# Fitting a helical minibinder to an acidic surface

How does a protein cover an oily patch surrounded by negative charge? Burying hydrophobic side chains is favorable, but stripping water from nearby carboxylates is costly unless they find new partners. This site on the glycine cleavage system H protein of Acaryochloris marina poses that problem to an 82-residue minibinder.

Target sequence: MSFEYPDNLKYMDSHEYVRLEGDVATVGITAFAIDQLGDIVFIELPEVGDELSQGETMGNIESVKAVEDIYAPINGTVLECNTAIADAPEQLAEDPYNNGWLLKIKVSGPAALDKAMSASDYQAKVEG

Starting binder: SPPPSPEEQARLAREARRELRELYREAKKVKNQKSFKKLMRKVRKLFRQMKEDLRNNPEMFGQLLPLVKDVLREARRQKALN

A model of the two together, with the target as the first chain:
Amino acid sequence: MSFEYPDNLKYMDSHEYVRLEGDVATVGITAFAIDQLGDIVFIELPEVGDELSQGETMGNIESVKAVEDIYAPINGTVLECNTAIADAPEQLAEDPYNNGWLLKIKVSGPAALDKAMSASDYQAKVEG
Amino acid sequence: SPPPSPEEQARLAREARRELRELYREAKKVKNQKSFKKLMRKVRKLFRQMKEDLRNNPEMFGQLLPLVKDVLREARRQKALN
Repeated sequence: MSFEYPDNLKYMDSHEYVRLEGDVATVGITAFAIDQLGDIVFIELPEVGDELSQGETMGNIESVKAVEDIYAPINGTVLECNTAIADAPEQLAEDPYNNGWLLKIKVSGPAALDKAMSASDYQAKVEG
Repeated sequence: SPPPSPEEQARLAREARRELRELYREAKKVKNQKSFKKLMRKVRKLFRQMKEDLRNNPEMFGQLLPLVKDVLREARRQKALN
């Protein structure tokens, strides 16, 4: 069965999704990436107020099988972190796109998602 | 290097269980972000060591995983209270 790829999001090669609403970007990871990780045990997120540069690591997710870095998709300042998910990482797989968001970024400077993909492009890439 | 023998795996699992009990007691003392981060680093290091030591014994690793999760849950609970 295919995973969900909401059309209102943009998707990164590193499997982050971005919901951009004005100058606030909500970031999480896709259902496909969560499935590939398996049983998630640790999520490390940045702190509110941290400044992020596009492409830098801003956290990580560790499962029984793997450790994957989370990369900043856009320049900005961390506005909010989803501590409920960090405190209960197993819940991430239940609802990646609504309750499973990881952090919100207050976008600074030009909001460029030039390397981001549409849902259909991302789906084609990961499902081949 | 080759994986530990079954006897060594059993010894390592007992040691990990003992360490997890000690980490659980530390988790109850978590008071702030600093102590939380210190504990998480210790638990994460042990978790990775367990994955290596028991890489050929997923059943034994699986018996320890709930204890890791108990430590994490307690640490996160204590951090939230403080």

Every structure and binding outcome here is computed, and none is measured. Each step mutates the reference, meaning the best binder so far, and is judged against it.

## Step 1: R25K

Binder Arg25, in helix 1, has no lasting contact with the target. R25K is predicted to bind more tightly than the start and becomes the reference. Lys25 also finds no steady partner, so the contacts leave the gain unexplained.

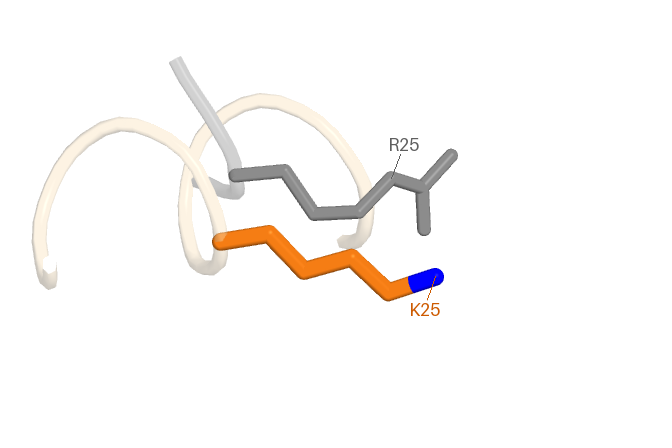
R25K, with the old side chain gray and the new one orange; target residues, blue in close-ups, are too distant to appear here. Throughout, dashed lines are the polar contacts of just the one model drawn; the discussion ignores those that don't recur across predictions.

## Step 2: R48P

Binder Arg48, in helix 2, lies against target Glu62 and forms a salt bridge with it. The computed effect of proline on binding is strongly negative, and Arg48 stays. No reliable bound arrangement emerges. Proline removes the charge and lacks the backbone NH that a helix uses, so it probably distorts helix 2 as well.

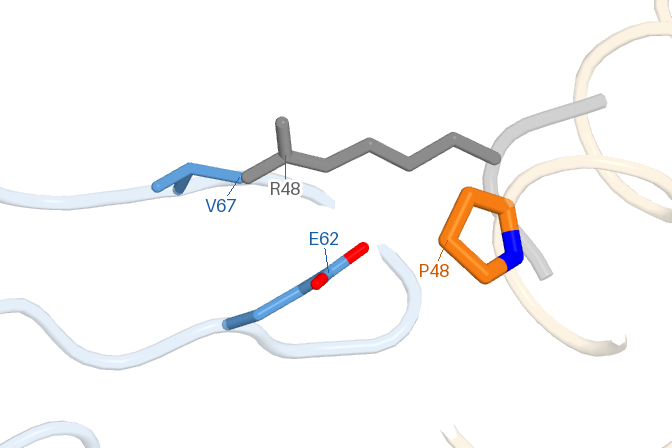
R48P beside target Glu62 and Val67.

## Step 3: R44W

Binder Arg44, in helix 2, rests on target Phe42 and Glu62, pairs with the charges of Glu44 and Glu62, and hydrogen-bonds to Asn60. Against the reference, R44W loses heavily on predicted affinity and is dropped. The complex cannot be modelled with confidence, plausibly because a rigid, neutral indole cannot replace arginine's polar network.

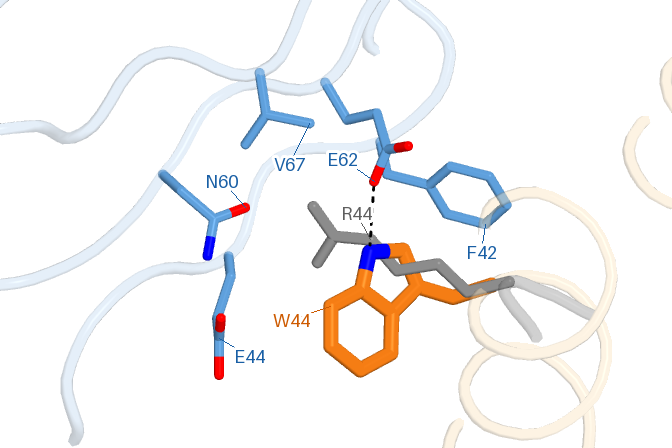
R44W among target Phe42, Glu44, Asn60 and Glu62.

## Step 4: L65Y

Binder Leu65, in helix 3, only grazes target Asp39, Val41 and Val64. In predicted binding, L65Y is probably indistinguishable from the reference, which keeps leucine. Tyr65 settles against both valines, but binder Lys69 loses its salt bridge to target Asp39, and binder Arg76 stops packing against Asp87. The gains and losses may cancel.

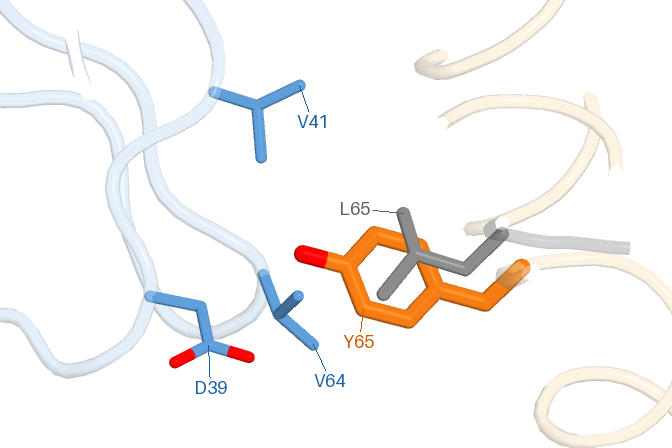
L65Y near target Asp39, Val41 and Val64.

## Step 5: R76K

Binder Arg76, in helix 3, leans on target Asp87 and hydrogen-bonds to its backbone. Lysine computes as negative for binding and is not kept. Lys76 forms a salt bridge with target Glu90 in place of those contacts, while binder Lys51 slips off Val64. The new charge pair apparently fails to cover the losses.

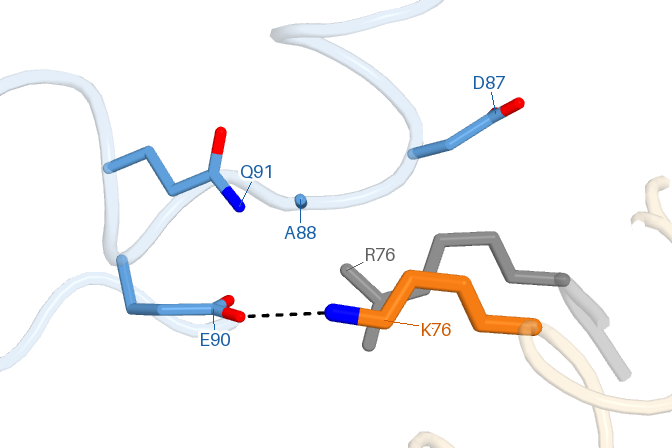
R76K with target Asp87, Ala88, Glu90 and Gln91.

## Step 6: F47L/K51Y

In binder helix 2, Phe47 covers target Val41, Phe42, Glu62 and Ser63. One turn along, Lys51 pairs with Glu62, hydrogen-bonds to the Ser63 backbone and touches Val64. The double mutant loses by a wide margin on modelled affinity and is discarded. Its placement on the target is uncertain. The smaller hydrophobe, the missing charge or both could be responsible.

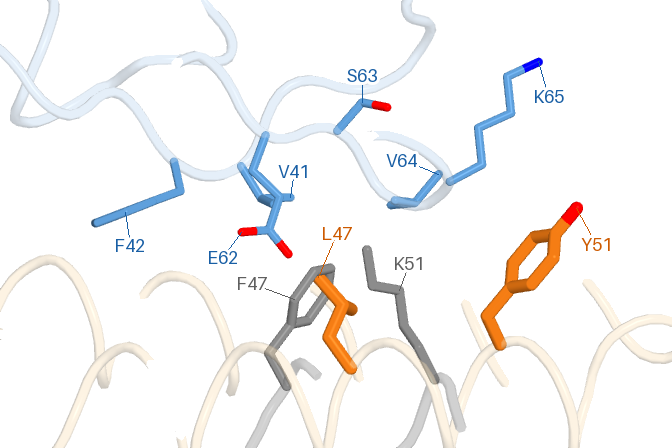
F47L/K51Y facing target Val41, Phe42, Glu62, Ser63 and Val64.

## Step 7: L65K

This mutation puts a charge where binder Leu65 brushes target Asp39, Val41 and Val64. Predicted binding is far looser, so leucine remains. Lys65 does form a salt bridge with Asp39 and lies against Val64, but partly burying its charge beside the valines may cost more than the pairing returns.

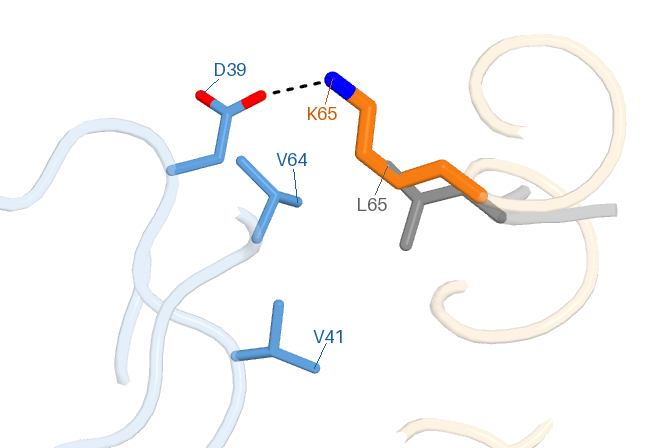
L65K near target Asp39, Val41 and Val64.

## Step 8: Q49K/A75G

Neither binder Gln49, in helix 2, nor Ala75, in helix 3, consistently touches the target. The computed outcome is positive for binding, and both mutations join R25K in the reference. The new residues also lack steady contacts. Elsewhere, binder Gln33 gains a hydrogen bond to target Asp87, and binder Met40 eases off Phe42. A small shift in seating may explain the gain, which cannot be assigned to either mutation alone.

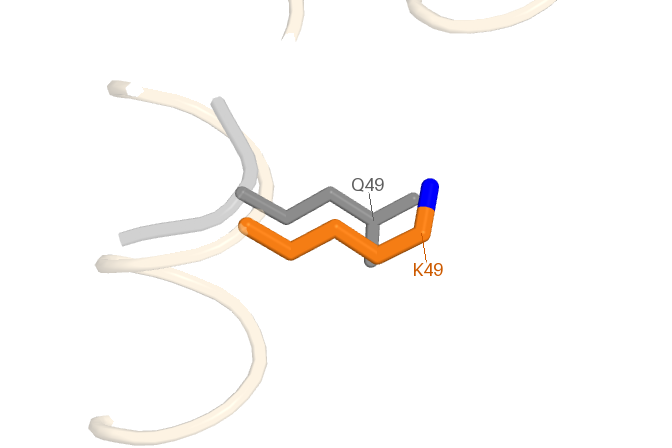
Q49K, with no target residue near enough to draw.

## Step 9: Q33H

Binder Gln33, in helix 2, hydrogen-bonds to target Asp87. Against the reference, Q33H ties on predicted affinity and is not adopted. His33 hardly reaches Asp87, suggesting that this hydrogen bond contributes little by itself.

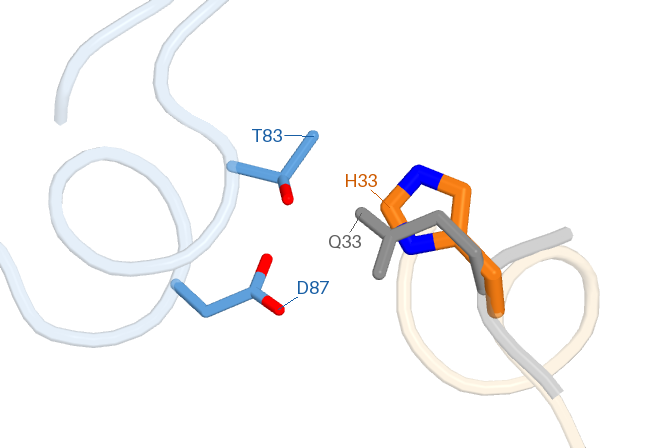
Q33H beside target Thr83 and Asp87.

## Step 10: R44W

In the current reference, binder Arg44 still engages target Phe42, Glu44, Asn60 and Glu62. Tryptophan is expected to bind far more loosely, and arginine stays. As in step 3, no dependable complex results, which suggests that this acidic spot needs arginine's charge or shape in either background.

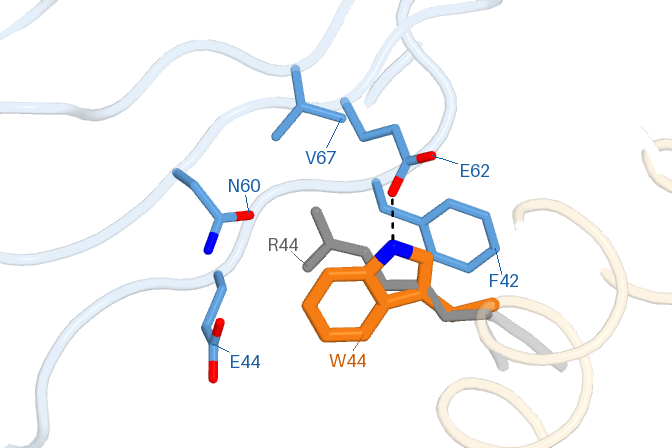
R44W with target Phe42, Glu44, Asn60 and Glu62.

## Step 11: M40Q

Binder Met40, in helix 2, now makes only glancing contact with target Phe42, Ala86 and Asp87. M40Q computes as positive for binding and enters the reference. Gln40 hydrogen-bonds to the backbone of Ala86. Glutamine has roughly methionine's reach, and its amide probably turns a loose contact into a directional one.

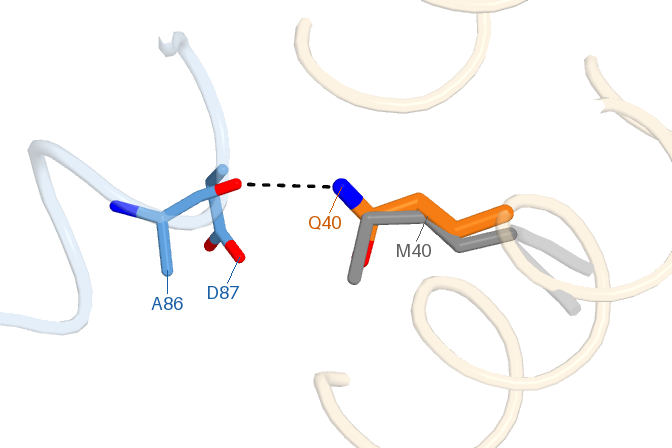
M40Q next to target Ala86 and Asp87.

## Step 12: R73K

Binder Arg73, in helix 3, has no regular partner on the target. R73K ties on modelled affinity, leaving the reference unchanged. Lys73 has no partner either, and a swap that preserves charge presumably alters little here.

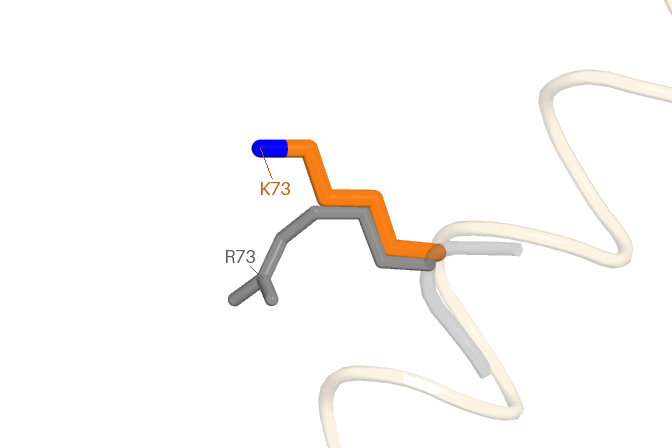
R73K, with no target residue within drawing range.

## Step 13: R76V

Binder Arg76 now hydrogen-bonds to the backbone of target Asp87, rests on Asp87 and Ala88, and pairs with Glu90. Predicted binding for R76V is about level with the reference, which retains arginine. Val76 still packs against Asp87, while binder Arg73 takes over the Glu90 salt bridge and binder Gln40 meets Phe42. This compensation may explain why valine is tolerated where lysine is not, although the two are tested in different backgrounds.

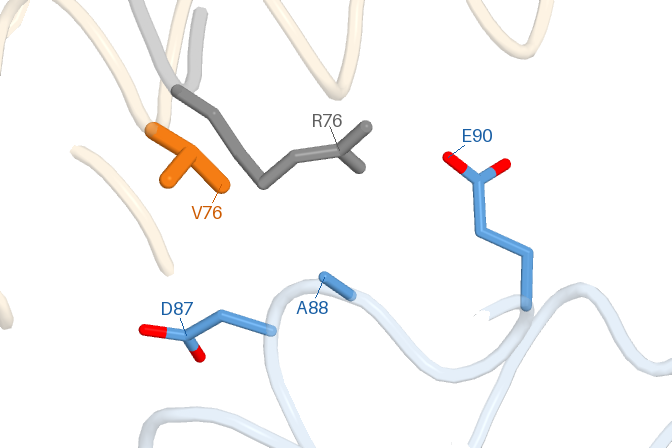
R76V with target Asp87, Ala88 and Glu90.

## Step 14: V43H/K51H

In binder helix 2, Val43 sits on target Phe42, while Lys51 bonds to Glu62 and the Ser63 backbone. The computed outcome is strongly negative for binding, and neither histidine is kept. No convincing binding position is found. Histidine is bulkier and more polar than valine, and shorter than lysine and mostly uncharged, so either mutation could do the damage.

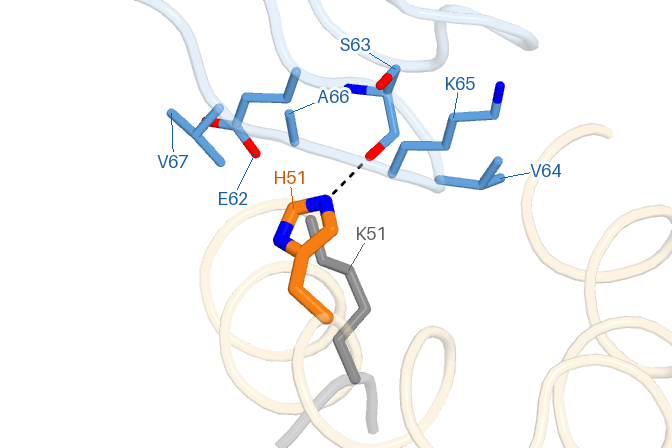
K51H near target Glu62, Ser63 and Val64.

## Step 15: Q40A

Binder Gln40 hydrogen-bonds to the backbone of target Ala86. Against the reference, Q40A loses on predicted affinity, so glutamine stays. Ala40 merely skims target Phe42, and binder Phe47 loses contact with Ser63. Both methionine and alanine rank below glutamine, pointing to the amide as the useful feature.

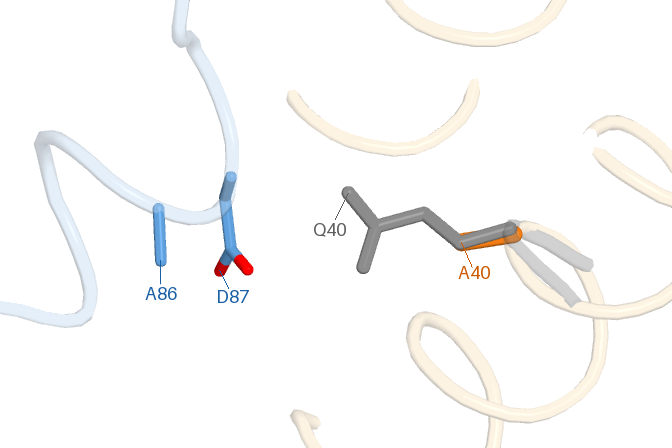
Q40A beside target Ala86 and Asp87.

## Step 16: K51F/L72T

Binder Lys51 holds target Glu62 and the Ser63 backbone, while binder Leu72, in helix 3, presses on Phe42. The pair of mutations is predicted to loosen binding greatly and is rejected. Phe51 only brushes target Val64, and Thr72 scarcely meets Asp87. Binder Phe47 also loses Ser63 and Val64, and binder Phe61 loses Val64. Removing a polar anchor together with hydrophobic cover seems to unsettle the core, though their shares cannot be separated.

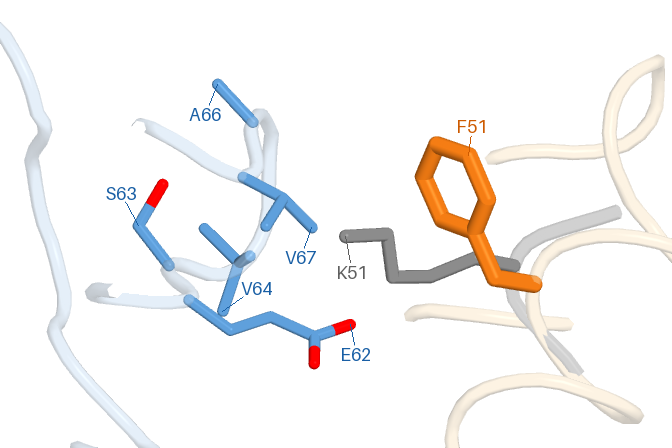
K51F with target Glu62, Ser63 and Val64.

## The top-ranked design

The best design in the series is R25K/M40Q/Q49K/A75G, which ranks far above the start in predicted binding and has a confidently modelled interface.

Final binder: SPPPSPEEQARLAREARRELRELYKEAKKVKNQKSFKKLQRKVRKLFRKMKEDLRNNPEMFGQLLPLVKDVLREGRRQKALN

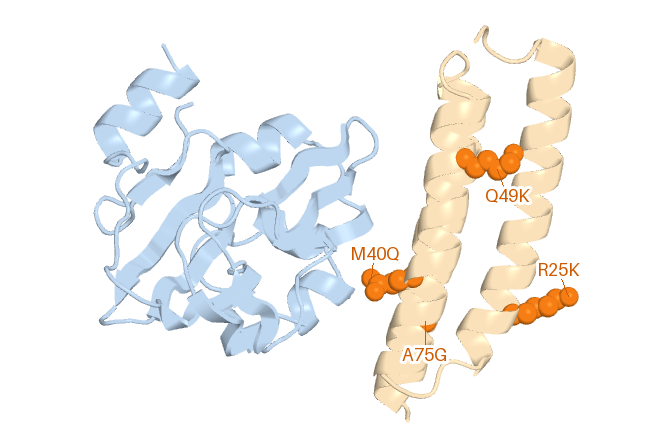
The whole final complex, with the target pale blue, the binder pale orange and side chains that differ from the start as orange spheres.

## What this target wants from a binder

The predictions favor a hydrophobic center bordered by long, positive side chains. Binder Val43, Phe47 and Leu72 cover target Phe42, while binder Phe47, Phe61 and Leu65 surround Val64. Beside them, binder Arg44, Arg48 and Lys51 converge on target Glu62. The case for Arg44 is the most direct, since positions 43, 47, 51 and 72 change only in pairs, and position 48 only to proline.

At the rim, the models favor glutamine at binder position 40, reaching the backbone of target Ala86. Position 33 accepts glutamine or histidine, and position 76 does as well with valine as with arginine, though worse with lysine. R25K and Q49K/A75G help without steady contacts of their own.

The predictions argue against proline within helix 2, tryptophan at 44, lysine at 65, and replacing Lys51 together with a core hydrophobic residue. Even on this acidic target, a new salt bridge does not guarantee better predicted binding, because its value appears to depend on what it displaces and what surrounds it.